A phenylalanine sits in a loop near the end of this target, a leucine-rich repeat domain-containing protein from an unclassified Wolbachia. The site runs from that loop across a strand to a short helix. Every structure and outcome here was computed, and none was tested experimentally.

Target sequence: MLHLNDNKISDEGAKALANGKLTSFTSLNLGKNNISDEGVKELSKLTNLTSLNLSNNNIGDEGVKELSKLTNLTSLNLSFSCIFP

Starting antibody Fv: VH: DVQLQESGPSLVKPSQTLSLTCSVTGDPENAEFWSWIRKFPGNRLEYMGYVTSSGSAFYNPSLKSRISITRDTSKNQYYLDLNSVTTEDTATYYCANYELEYWGQGTLVTVSA VL: DIVLTQSPATLSVTPGNSVSLSCRASQSVLILLHWYQQKSHESPRLLIKYKRIHDSGIPSRFSGSGSGTDFTLSINSVETEDFGMYFCQQNKTRNFTFGGGTKLEIK

In silico complex, binder last:
């Protein structure tokens, strides 16, 4: 489990994580950051994730659509992250 | 473990205000928003709204300003006020966290003359 | 508001058989569709969140599937403790809505 919650991580930070060598991590906590749909698109490249916490971010419809690509997830937290109309 | 308990009157007369309390115990550190939901006779569930840790609230538009959801964080208590009730407000009332993962046991409130 | 329509209203099954419960949304809710069980005299219990993800402690015989407007809860080999009401719920909008429920009862 990689704990990165409450660190002001942006979409650029999410991109850096997705392009890094995270071969040993299947669990990622990114709660309470500044991630939007662009960041989620980058994170969706981490197809080995089984657990993802994106609570308290700023994710809209396009980000939620990208998360459907993470078919190995058995745990997902989107609390207070989705932009509601 | 988080535990929720509803309390308040079981019988309210028409035109009065229905007032309920949700008491939260356990470890609620990850729960910042609290919801009220009701179940009518016939098993129809209705989301009523939530209150945030800052005291802001969202209300189901169908309740048309009859509803107030408030909190006292020092007591870990959350309150539902529904004014001008009619017999159509007879239901089992639940409190829950925002994600609707943890629910109270429910309290039946009957609105009758 | 997003209307969730559940079918059938009542489903009679012999324990050991498998069933599927339907939930249809009036507009896309993406993956933001969740399933609850409510037994007599109990509070609702979250089973499946985000279309297919089990809540903690939920038996593997429950599974969720679907697409943005058409969702299914499947129960493989129904057990006697599974009888009760089942509701779908969406949180795509702040005004969460529930389906009308499916009563799963013993044949």

Numbering runs sequentially along each chain. Binder residues are labelled heavy or light, and all others belong to the target. The starting antibody was the first working design.

## Round 1: Two aromatics and an arginine

Aspartate went in place of heavy Phe33, which touched Phe80, and asparagine in place of light Arg94, which touched Phe84. Histidine replaced light Tyr50, which lay against Leu76 and Leu78 and hydrogen-bonded to the Leu78 backbone.

The result was a far poorer predicted binder, with no reliable pose. Putting polar groups against three greasy patches probably cost too much packing.

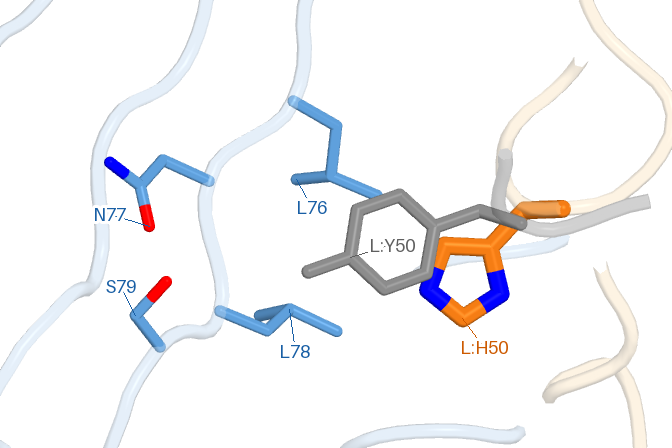
Histidine at light 50, overlaid on the earlier pose near Leu76 and Leu78, with the old side chain gray, the new orange and the target blue. Only one of the repeated predictions is pictured each time, with dashes for its possible hydrogen bonds; only those that persist from model to model count as bonds in the text.

## Round 2: Methionines and a proline

Methionines came in place of heavy Phe33 and heavy Tyr98, both partners of Phe80, and proline in place of light Ile31, which touched Val64.

This was a far poorer predicted binder that could not be placed confidently. Flexible methionines may cradle Phe80 less well than rings, and proline may have distorted its loop.

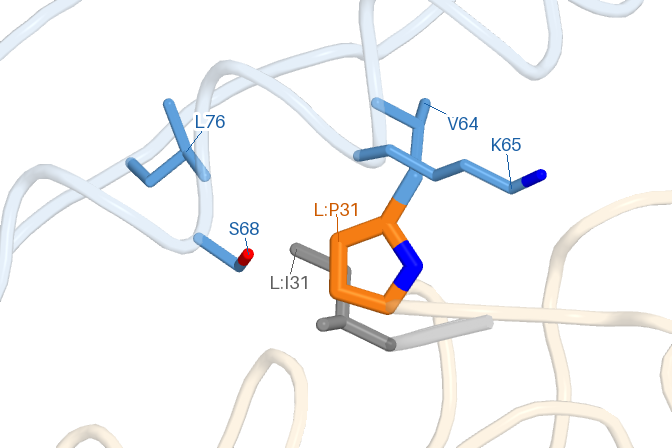
Proline at light 31, with Val64, Lys65 and Ser68.

## Round 3: Light CDR1 and CDR3

Valine stood in place of light Leu30, which touched Asp61, Val64 and Lys65, and arginine replaced light Ile31 beside Val64. Serine and histidine replaced light Thr93 and light Arg94, partners of Pro85 and Phe84 respectively.

A far poorer predicted binder emerged, its pose uncertain. Shortening one hydrophobic side chain and charging another may have weakened the grip on the helix.

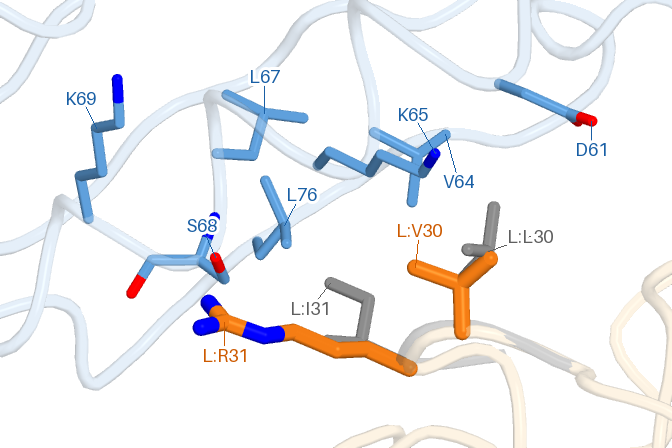
Valine at light 30 and arginine at light 31, overlaid on the earlier pose near Asp61, Val64 and Lys65.

## Round 4: Across both chains

This round put methionine in place of heavy Tyr98 at Phe80, alanine in place of light Leu32 at Val64, and arginine in place of light Tyr50 at Leu76 and Leu78.

It gave a far poorer predicted binder with no settled pose. The loss of two rings and a leucine plausibly left too little nonpolar contact.

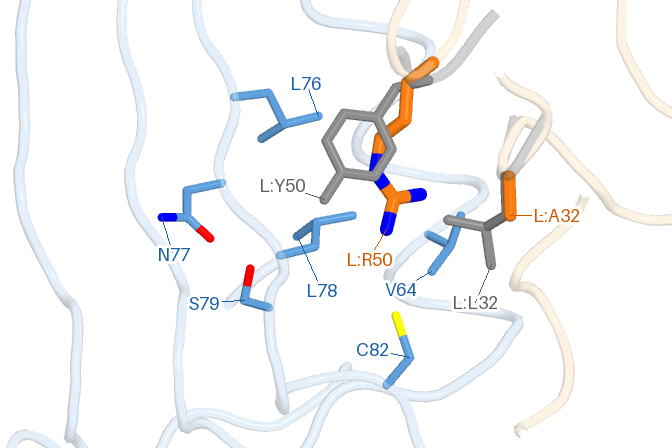
Arginine at light 50 and alanine at light 32, overlaid on the earlier pose near Val64, Leu76 and Leu78.

## Round 5: Three light loops

Tyrosine went in place of light Leu30 on the helix, phenylalanine in place of light Tyr50 at Leu78, and glycine in place of light Arg94 at Phe84.

The variant was a poorer predicted binder. Light Tyr30 kept the helix contacts, light Gly94 made a backbone hydrogen bond with Phe84, and contacts with Ile83 and Ser68 appeared elsewhere. Light Phe50 still touched both leucines but had no hydroxyl for the Leu78 backbone, a loss that may have outweighed those gains.

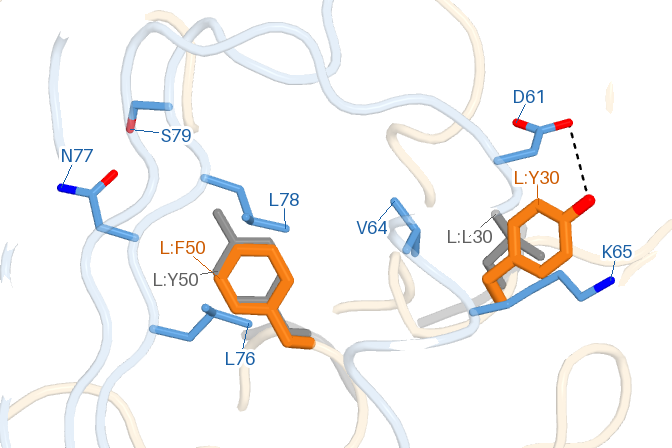
Tyrosine at light 30 and phenylalanine at light 50, with Asp61, Val64, Lys65, Leu76 and Leu78.

## Round 6: Along the site's edges

Arginine came in place of light Lys92, salt-bridged to Asp61, and tryptophan replaced light Thr93 at Pro85. Proline replaced light Ile53, which lay along Thr74, Ser75 and Leu76, and methionine replaced heavy Phe33 at Phe80.

These made a far poorer predicted binder, without a dependable pose. Proline's rigidity or tryptophan's bulk could be responsible, but neither was tried alone.

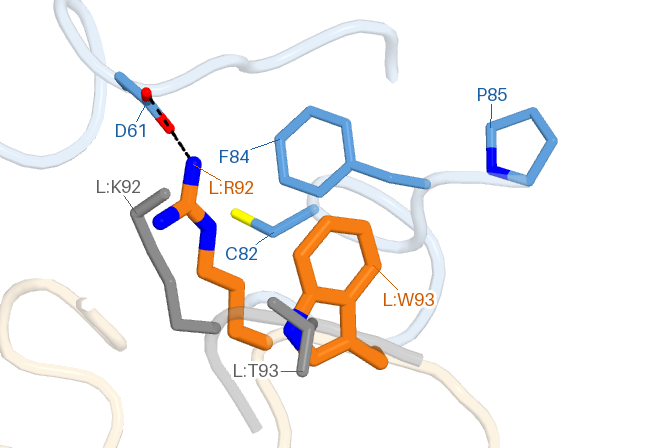
Arginine at light 92 and tryptophan at light 93, with Asp61, Phe84 and Pro85.

## Round 7: Facing the strand

Tryptophan stood in place of light Tyr50 at Leu76 and Leu78. Arginine replaced light His54, which grazed Thr74, and leucine replaced light Arg94 at Phe84.

The model found a far poorer predicted binder and no convincing pose. Tryptophan's larger ring may be unable to reproduce tyrosine's backbone hydrogen bond.

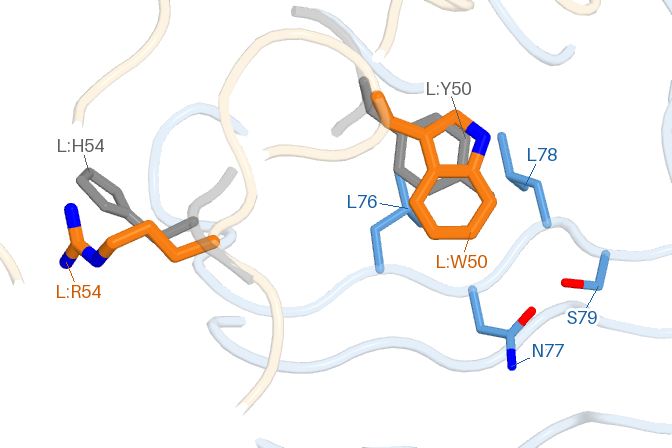
Tryptophan at light 50 and arginine at light 54, with Leu76 through Ser79.

## Round 8: Around Ser79 and Phe80

Tyrosine went in place of heavy Phe33 at Phe80, and aspartate in place of heavy Glu99, which hydrogen-bonded to Ser79. Arginine replaced light Thr93 at Pro85.

This was a better predicted binder and became the working design. Both heavy positions kept their contacts, while light Arg93 only brushed Phe84 and Pro85. Phe84 now met light Leu32 and light Lys92, largely leaving light Arg94. The shorter acid may hold Ser79 more firmly, though the credit cannot be divided.

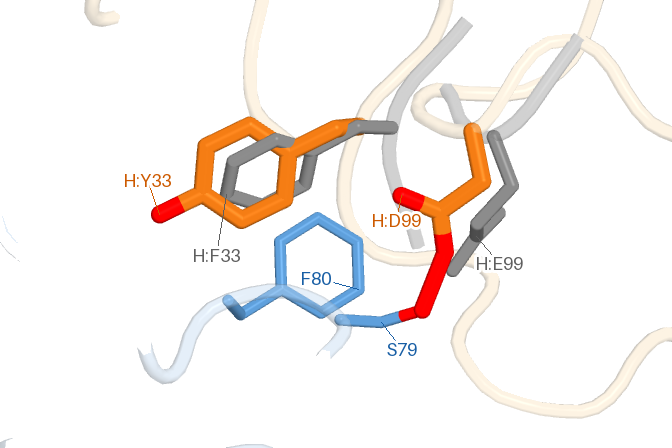
Aspartate at heavy 99 and tyrosine at heavy 33, with Ser79 and Phe80.

## Round 9: Three aromatic side chains

Tyrosines came in place of light Ile31, at Val64, and light Arg94, now only skimming Phe84 and Pro85. Phenylalanine replaced framework residue light Lys49, which grazed Leu76.

The outcome was a far poorer predicted binder with an unresolved pose. The added rings may have crowded the interface.

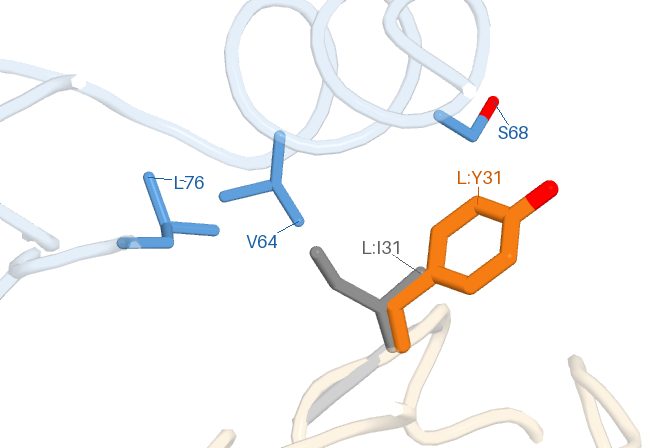
Tyrosine at light 31, overlaid on the earlier pose near Val64, Ser68 and Leu76.

## Round 10: The periphery

Aspartates stood in place of heavy Ser53 and heavy Ser56, and alanine in place of light Lys51, none of which steadily touched the target. Serine replaced light Asn91, which brushed Phe84.

A better predicted binder resulted and took over as the working design. Of the new residues, only light Ser91 reached the target, grazing Cys82 and Phe84. Heavy Glu32 gained contact with Phe80, and heavy Tyr33 and heavy Tyr98 with Ile83. Light Arg52 lost its hydrogen bond to Thr71, and light Ile53 left Leu76. The benefit was probably indirect.

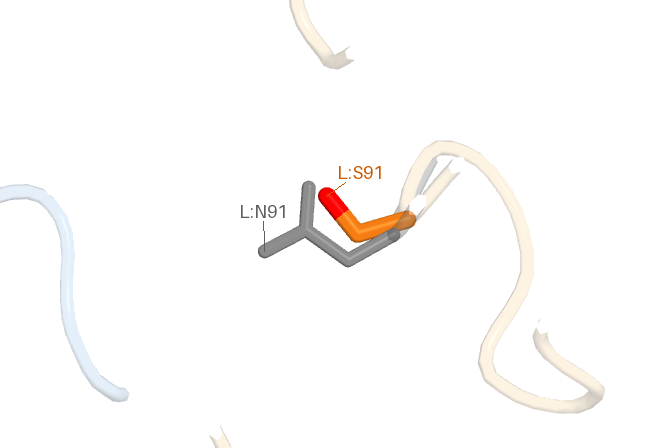
Serine at light 91, with no target residue close enough to draw.

## Round 11: An amide and two phenylalanines

Glutamine went in place of heavy Glu32 at Phe80. Phenylalanines replaced light Leu32, which touched Val64 and Phe84, and light Tyr50 at Leu78.

Together they produced a far poorer predicted binder. Heavy Gln32 hardly reached Phe80, light Phe32 traded Phe84 for Leu78 and Cys82, and the Ile83 contacts disappeared. The missing Leu78 hydrogen bond again looked a likely contributor.

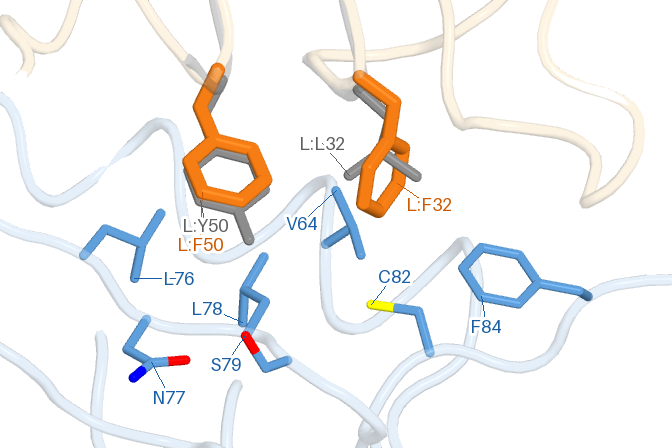
Phenylalanines at light 32 and 50, with Val64, Leu78, Cys82 and Phe84.

## Round 12: Light CDR2 and heavy CDR3

Tryptophan came in place of light Arg52, which hydrogen-bonded to the Leu70 and Leu73 backbones and rested on Thr71. Phenylalanine replaced light Tyr50 at Leu78, and aspartate replaced heavy Tyr98 at Phe80 and Ile83.

This too was a far poorer predicted binder. Light Trp52 touched Ser68 but kept only the Leu73 bond, light Phe50 lost the Leu78 bond, and heavy Asp98 merely brushed Ser79. Giving up backbone bonds and aromatic packing together probably explains the drop.

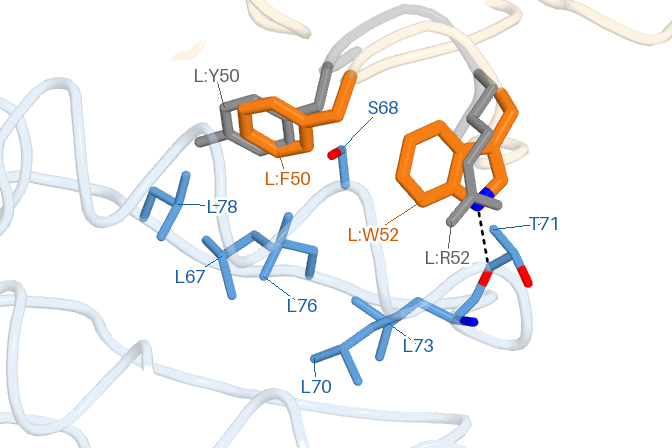
Tryptophan at light 52 and phenylalanine at light 50, with Ser68, Leu70, Leu73 and Leu78.

## Round 13: Two tyrosines and a valine

Tyrosines stood in place of light Leu32, at Val64 and Phe84, and light Arg52, at the Leu70 and Leu73 backbones. Valine replaced light Lys49 near Leu76.

The design was a far poorer predicted binder. Light Tyr52 made neither hydrogen bond, light Val49 had no steady contact, and light Tyr32 swapped Phe84 for Leu78 and Cys82. As in round 11, the Ile83 contacts vanished, suggesting that a ring at light 32 may shift the fit.

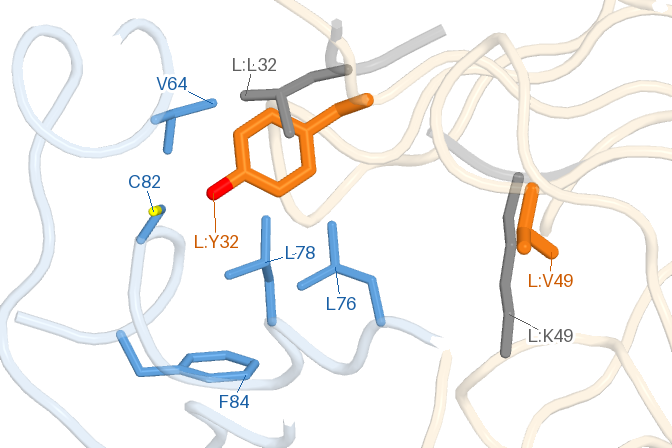
Tyrosine at light 32 and valine at light 49, with Val64, Leu76, Leu78 and Cys82.

## Round 14: Two prolines and an aspartate

Aspartate went in place of heavy Glu29 and proline in place of light Phe96, both lacking steady target contact. Another proline replaced heavy Asn30, which grazed the target's Lys32.

This better predicted binder became the working design. None of the new residues steadily touched the target, and contacts with Ile83 and Pro85 were lost, so contacts do not explain the gain. The prolines may have stiffened their loops.

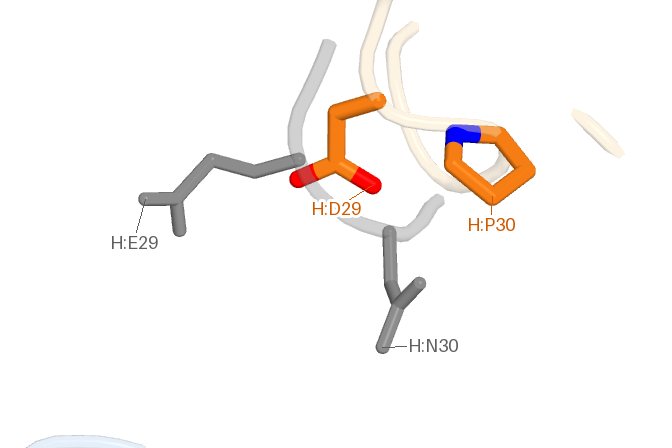
Proline at heavy 30 and aspartate at heavy 29, with the old binder overlaid on the new pose and no target residue close enough to draw.

## Round 15: Three hydrogen-bonding positions

Tryptophan came in place of heavy Asp99, bonded to Ser79. Phenylalanines replaced light Tyr50 and light Arg52, bonded to the Leu78, Leu70 and Leu73 backbones.

What followed was a far poorer predicted binder with no trustworthy pose. These hydrogen bonds probably helped orient the antibody.

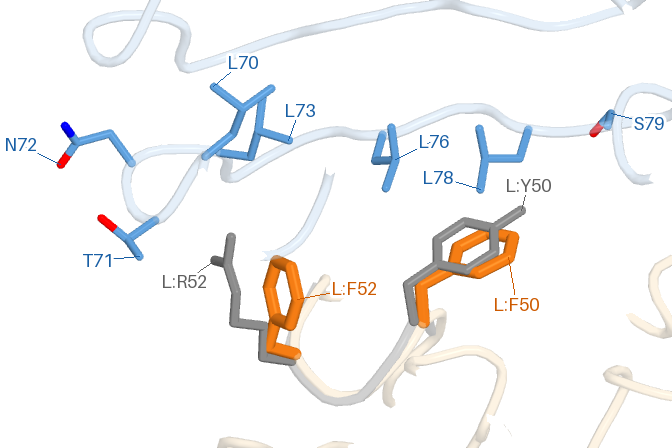
Phenylalanines at light 50 and 52, overlaid on the earlier pose near Leu70, Leu73 and Leu78.

## What the target wants

The best design combined the substitutions from rounds 8, 10 and 14. It was a far better predicted binder than the start, with a confidently modelled interface.

Final design: VH: DVQLQESGPSLVKPSQTLSLTCSVTGDPDPAEYWSWIRKFPGNRLEYMGYVTDSGDAFYNPSLKSRISITRDTSKNQYYLDLNSVTTEDTATYYCANYDLEYWGQGTLVTVSA VL: DIVLTQSPATLSVTPGNSVSLSCRASQSVLILLHWYQQKSHESPRLLIKYARIHDSGIPSRFSGSGSGTDFTLSINSVETEDFGMYFCQQSKRRNPTFGGGTKLEIK

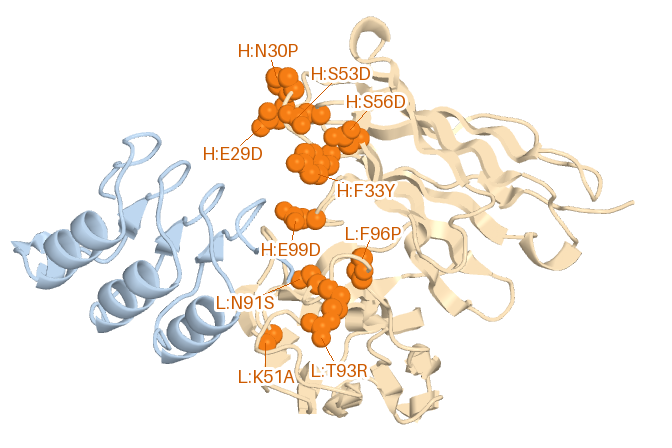
The final complex, with the target pale blue, the binder pale orange and side chains that differ from the start as orange spheres.

Since substitutions always came in groups, each position's preference is an inference. The predictions favor aromatic rings at heavy 33 and 98 against Phe80, and an acid at heavy 99 for Ser79. They favor aliphatic side chains at light 30 to 32 around Val64, isoleucine at light 53 along the strand, and lysine at light 92 opposite Asp61. The target's backbone appears to want hydrogen-bonding partners: tyrosine at light 50 for Leu78, and arginine at light 52 for Leu70 and Leu73.

The predictions argue against removing those partners, stripping the rings from Phe80, or crowding Val64 with aromatics. They favor keeping this core, with conservative substitutions within it and freer ones at its edges.